Side-chain replacements in a minibinder against Flavobacterium ribonuclease Z

The target is ribonuclease Z from Flavobacterium, possibly a single domain of it: MKVEAHGHTNILKDTQGDLTAFIMKVSHEHKSFSDKNLVVDLSAHQSLTKKHLIEFTPLCRMHSKGKKSFVIVCENVNFTEMPKELVVVPTRQEALDLIEMDEIERDLGF

The starting design is a 65-residue minibinder: MSELERARRELKERAKSLLRAFRERYAEAIRRGGRAGRRAYRRDRRFYRRELREIARRRALLEAA

Folding the sequences together gives this model.
Amino acid sequence: MKVEAHGHTNILKDTQGDLTAFIMKVSHEHKSFSDKNLVVDLSAHQSLTKKHLIEFTPLCRMHSKGKKSFVIVCENVNFTEMPKELVVVPTRQEALDLIEMDEIERDLGF
Amino acid sequence: MSELERARRELKERAKSLLRAFRERYAEAIRRGGRAGRRAYRRDRRFYRRELREIARRRALLEAA
């Protein structure tokens, strides 16, 4: 797993190709990431489906309790079939843009 | 309702409207898909980001009062 700090956001890239192991590692170490927004970068994976991405739901729920954004980067998926509670975008830039809007909304105190 | 409370509520409602509009445009861009969808989304984000940051600035000034 590769970790990149980007302001108020950590970008976690899966480098191993074992999605279940990646989710378990991030979940186990989650206290280290809970104070920032998270981008989960799955761009190295070539053939992910809704079934694969649903496995992130518990991690997404855990992270959202701290009122920080959780966004998955994954290209070449059918975005209309993705789980509704997961935010899936095609590129890191789109994830960072969406997170910026979330932060502005949170700063407004809604 | 005080003038200050009214001003805060108006900023909140304006921000909620802008965020809804942004998210609807974003969802449309994702459904459209591909490079065309992403380009359409990127063209609009500068406007929404600027407007929402201005609202945040105005709200911070009201809270400091």

The site centers on a helical stretch of the target that mixes acidic residues (E94, D97, E100, D102, E105, D107) with hydrophobic ones (L98, M101, I104, L108). F110 lies at one end, and E75, F79, T80, V89 and P90 lie toward the other. The binder covers this surface with two arginine-rich helices. All target residues cited are numbered 75 or above, so lower numbers always belong to the binder.

The structures and binding effects described here are inferred by computation and have not been measured. Each variant is made from and compared with the current lead, initially the starting design.

Variant 1. A15W, in helix 1, reduces predicted binding. The original alanine rests against target F110, whereas the tryptophan variant yields no reliable model of the complex. The large indole may not fit where a methyl group does, but without a dependable structure this remains a conjecture. A15 is retained.

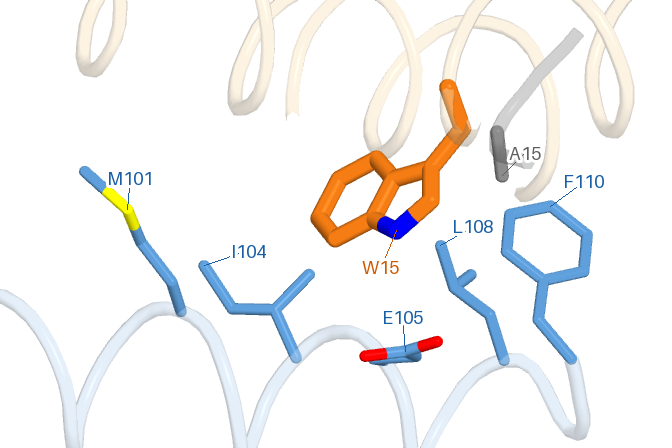
A15W beside target M101, I104, E105, L108 and F110, with the old side chain in gray, the new one in orange and target residues in blue. These views use one predicted model apiece and draw its polar contacts as dashes; the text follows the consensus of the predictions, so the two can differ.

Variant 2. With R38Y, in helix 2, predicted binding is essentially unchanged. R38 forms a salt bridge with target E75 and lies against P90 and E94, while the tyrosine makes no persistent contact with the target. Those interactions appear to contribute little on balance. The starting design remains the current lead.

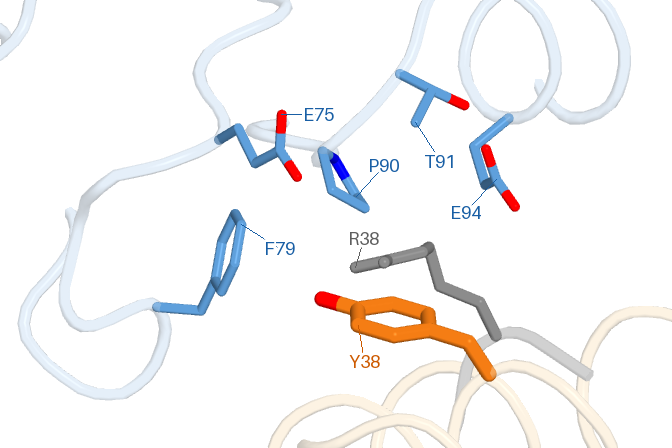
R38Y with target E75, F79, P90, T91 and E94.

Variant 3. L19F, in helix 1, ranks about level with the current lead. The leucine contacts target E105, and the larger phenyl ring also reaches M101, I104 and L108. However, binder L52 loses its contact with I104, so the ring may redistribute packing more than add to it. The replacement is not kept.

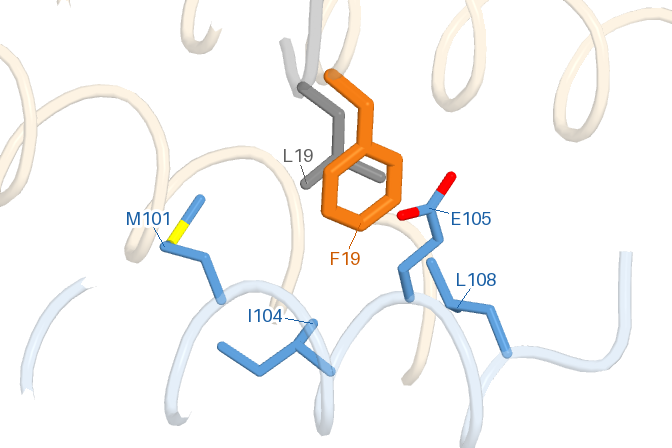
L19F with target M101, I104, E105 and L108.

Variant 4. R45F, in helix 2, improves predicted binding. The arginine lies against target D97 and forms a salt bridge with it. Phenylalanine gives up the charge pair but stays against D97 and adds M101, whose flexible thioether side chain is a good partner for an aromatic ring. This nonpolar contact probably outweighs both the lost bridge and the losses elsewhere, where binder R38 releases E75 and P90, and R49 no longer packs against E100. The variant becomes the current lead.

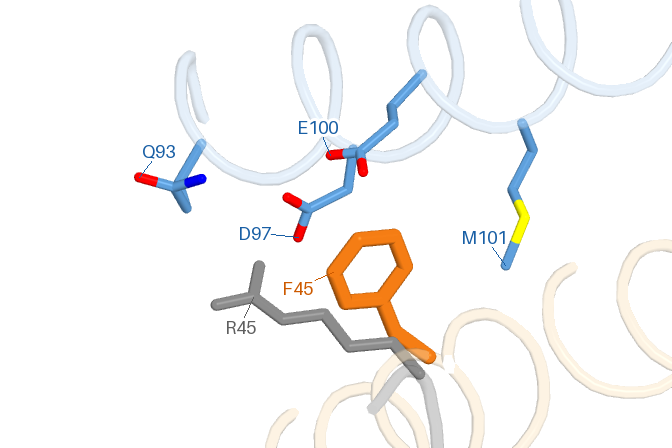
R45F with target Q93, D97, E100 and M101.

Variant 5. R59F, in helix 2, leaves predicted affinity about the same. Both side chains lie against target L108, but only arginine donates a hydrogen bond to its backbone. In the variant, binder K12 forms a hydrogen bond to that backbone and R49 regains packing against E100, which may offset the loss. R59 stays.

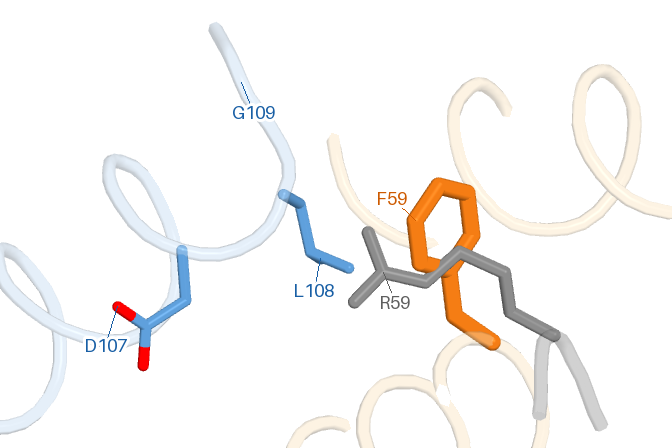
R59F with target D107, L108 and G109.

Variant 6. L19R comes out behind in the prediction. Arginine keeps the leucine's contact with target E105 and adds a salt bridge to it, and binder K12 gains a hydrogen bond to the backbone of G109. Binder R23, however, loses its own bridge to E105, so the charge pair has only changed hands. Given that phenylalanine is tolerated at position 19, a likely explanation is that this location near target M101 suits a nonpolar side chain better than a charged one. L19 is retained.

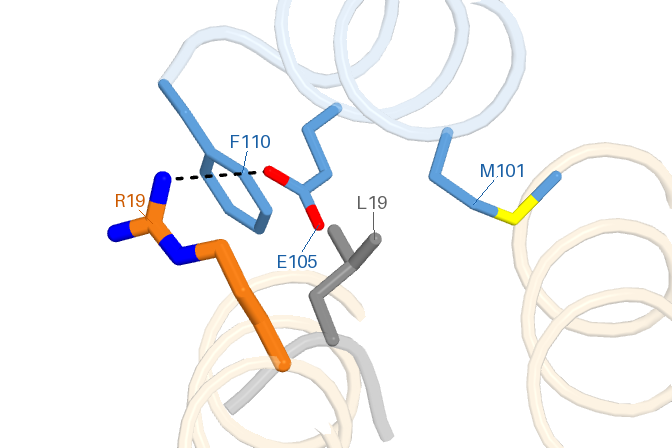
L19R with target M101, E105 and F110.

Variant 7. Predicted affinity increases with R23Y, in helix 1. The arginine forms salt bridges with target D102 and E105. Tyrosine hydrogen-bonds to both and also packs against L98 and E105, so it plausibly benefits from serving the acidic and the hydrophobic parts of the site at once. Elsewhere in the binder, Y26 gains a hydrogen bond to the backbone of E94 and I30 reaches V89, while F22 loses contact with L98 and Y41 with E94. R23Y joins R45F in the current lead.

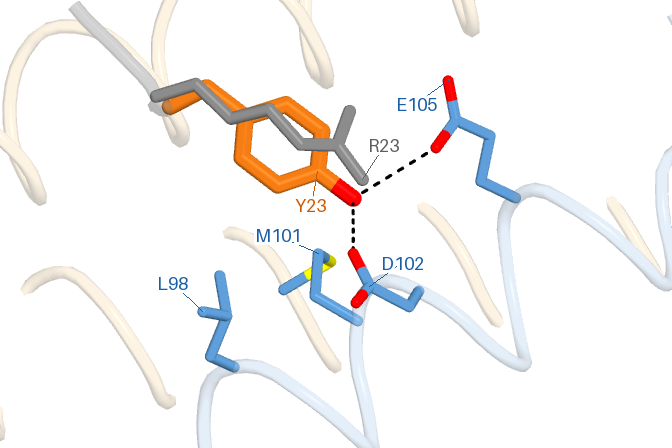
R23Y with target L98, M101, D102 and E105.

Variant 8. R42K, in helix 2, has no appreciable effect on predicted binding. In the current lead R42 forms a salt bridge with target D97, and lysine does the same. Either positive group seems adequate, and the replacement is not carried forward.

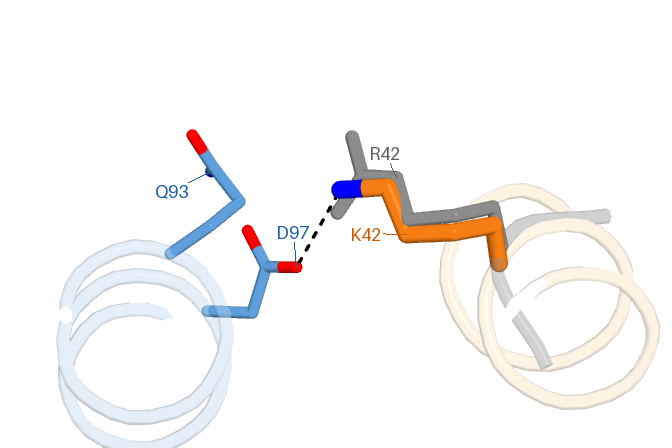
R42K with target Q93 and D97.

Variant 9. L52T, in helix 2, ranks far lower than the current lead. The leucine sits against target M101, whereas threonine only grazes M101, I104 and L108. The shorter, more polar side chain probably leaves this hydrophobic patch poorly covered, and its branching close to the backbone is also less favorable in a helix. L52 is kept.

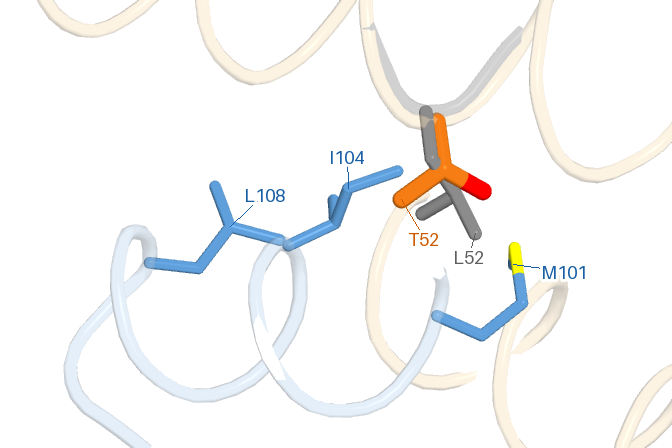
L52T with target M101, I104 and L108.

Variant 10. With Y41F, in helix 2, predicted binding is greatly improved. The tyrosine lies against target D97 and hydrogen-bonds to it. Phenylalanine lacks the hydroxyl for that bond and rests against both E94 and D97. Binder F22 recovers its contact with L98 and R38 its salt bridge with E75, while Y26 loses its contact with V89 and its hydrogen bond to the E94 backbone. Removing the hydroxyl may let the ring settle better and avoid the cost of stripping water from a polar group, although the contacts alone do not explain so large a gain. This variant is the new current lead.

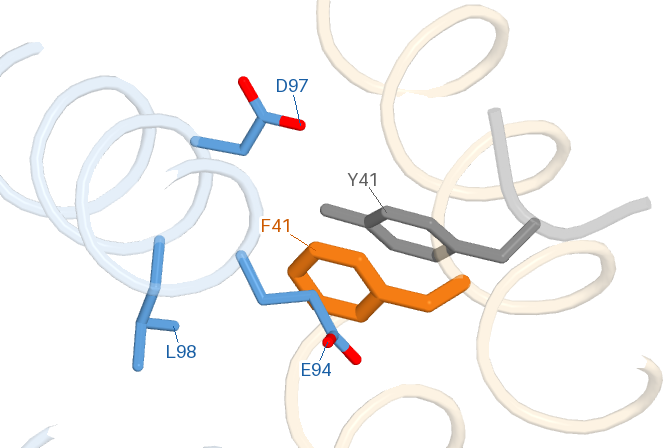
Y41F with target E94, D97 and L98.

Variant 11. K12L and Y26A, made together in helix 1, come out ahead in the prediction. Leucine lies against target F110 as the lysine did, offering the ring a wholly nonpolar partner. At position 26, the tyrosine's packing against target L98 dwindles to a marginal contact with alanine. Binder Y23 gains contact with M101, and R42 loses its salt bridge with D97. A better match to F110 or more room for neighboring rings could account for the gain, but neither replacement is tested alone, so neither can be credited. Both enter the current lead.

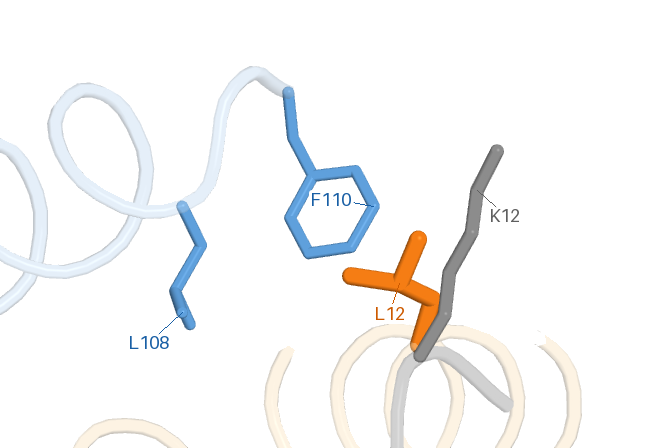
K12L with target L108 and F110.

Variant 12. Predicted binding is about the same with R53L, in helix 2. A salt bridge with target E100 gives way to nonpolar contact with I104, and binder R49 gains packing against E100. The exchange appears roughly even, and R53 remains.

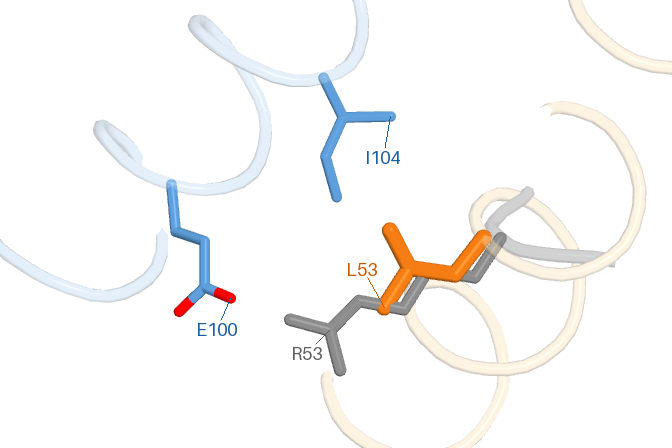
R53L with target E100 and I104.

Variant 13. I30V, in helix 1, ranks alongside the current lead. Isoleucine contacts target F79, V89 and P90, while valine, one carbon smaller, keeps F79 and P90. The V89 contact therefore seems dispensable, but shortening the side chain brings no advantage and I30 stays.

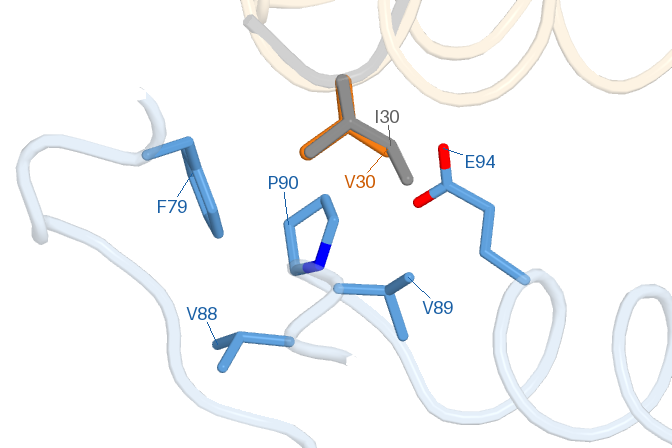
I30V with target F79, V88, V89, P90 and E94.

Variant 14. A56K, in helix 2, leaves predicted binding effectively unchanged. Alanine scarcely reaches target L108, whereas lysine lies along it and forms a salt bridge with D107. The added contacts bring no evident benefit, perhaps because a charge pair at the edge of the site competes with water and restrains a flexible side chain. The replacement is not adopted.

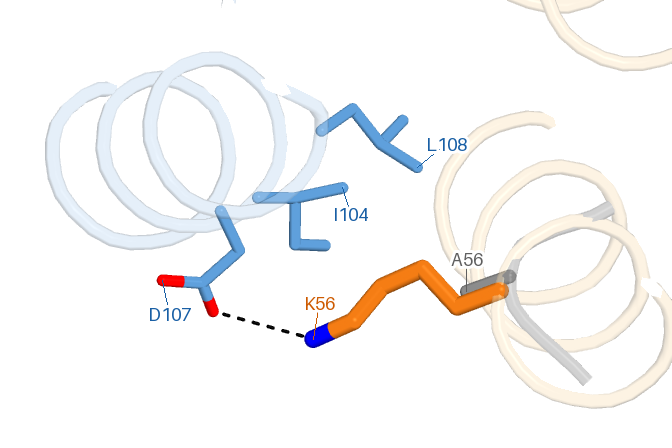
A56K with target I104, D107 and L108.

Variant 15. A65Q, at the binder's C-terminus, makes no real difference to predicted affinity. Neither residue has a lasting contact with the target, consistent with a position outside the interface. The current lead stands.

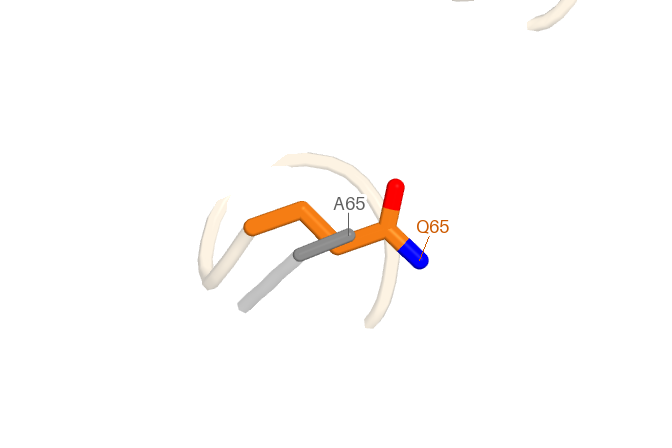
A65Q, with no target residue near enough to be drawn.

Variant 16. Predicted affinity decreases with R49L, in helix 2. Leucine still touches target E100 but cannot reproduce the arginine's salt bridge with it, and binder R38 also loses its bridge to E75. Unlike leucine at position 53, it finds no hydrophobic partner in exchange, which may explain the different outcome. R49 is retained.

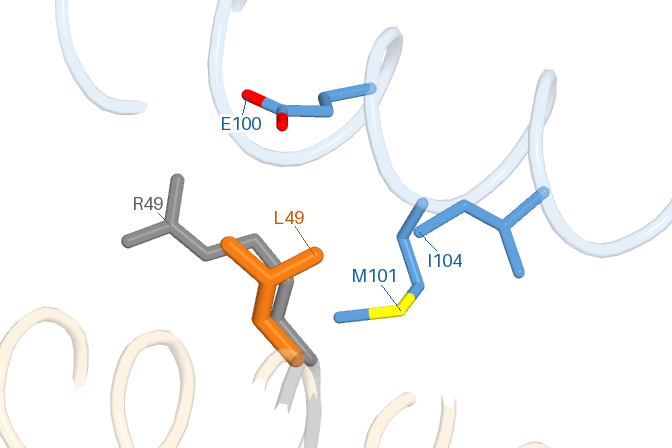
R49L with target E100, M101 and I104.

The best design overall is variant 11, which carries K12L, R23Y, Y26A, Y41F and R45F. It ranks far higher than the starting design, and its interface is predicted with confidence.

Its sequence is: MSELERARRELLERAKSLLRAFYERAAEAIRRGGRAGRRAFRRDFRFYRRELREIARRRALLEAA

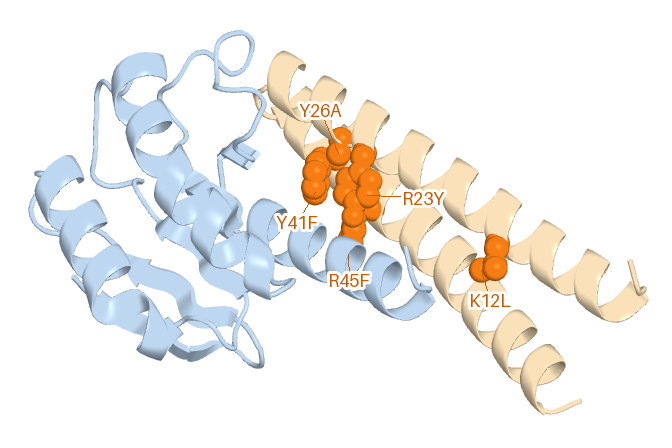
The whole final complex, with the target in pale blue, the binder in pale orange and the side chains that differ from the start as orange spheres.

For this target, the predictions favor nonpolar coverage of the helical face around L98 and M101, despite the many acidic residues nearby. In the final model, binder L19, F22, Y23, F45 and L52 all converge on target M101, and F41 lies against E94, D97 and L98. Phenylalanine is preferred to tyrosine at position 41 and to arginine at 45. Tyrosine suits position 23, where it combines packing with hydrogen bonds to D102 and E105. Position 52 favors the hydrophobic reach of leucine, and 19 accepts leucine or phenylalanine.

At the ends of the site, binder L12, A15 and K16 meet target F110, while I30 covers F79 and P90, for which valine also suffices. Leucine at 12 is supported only in combination with alanine at 26. Among the charged positions, the clearest preference is for arginine at 49, paired with target E100. The arginines at 38, 53 and 59 can each give way to the uncharged residue tried there with little predicted effect.

The predictions argue against a bulky residue at 15, a positive charge at 19, a short polar residue at 52 and removal of the charge at 49. They also give little reason to add salt bridges for their own sake, since the new bridges from positions 19 and 56 bring no improvement in predicted binding.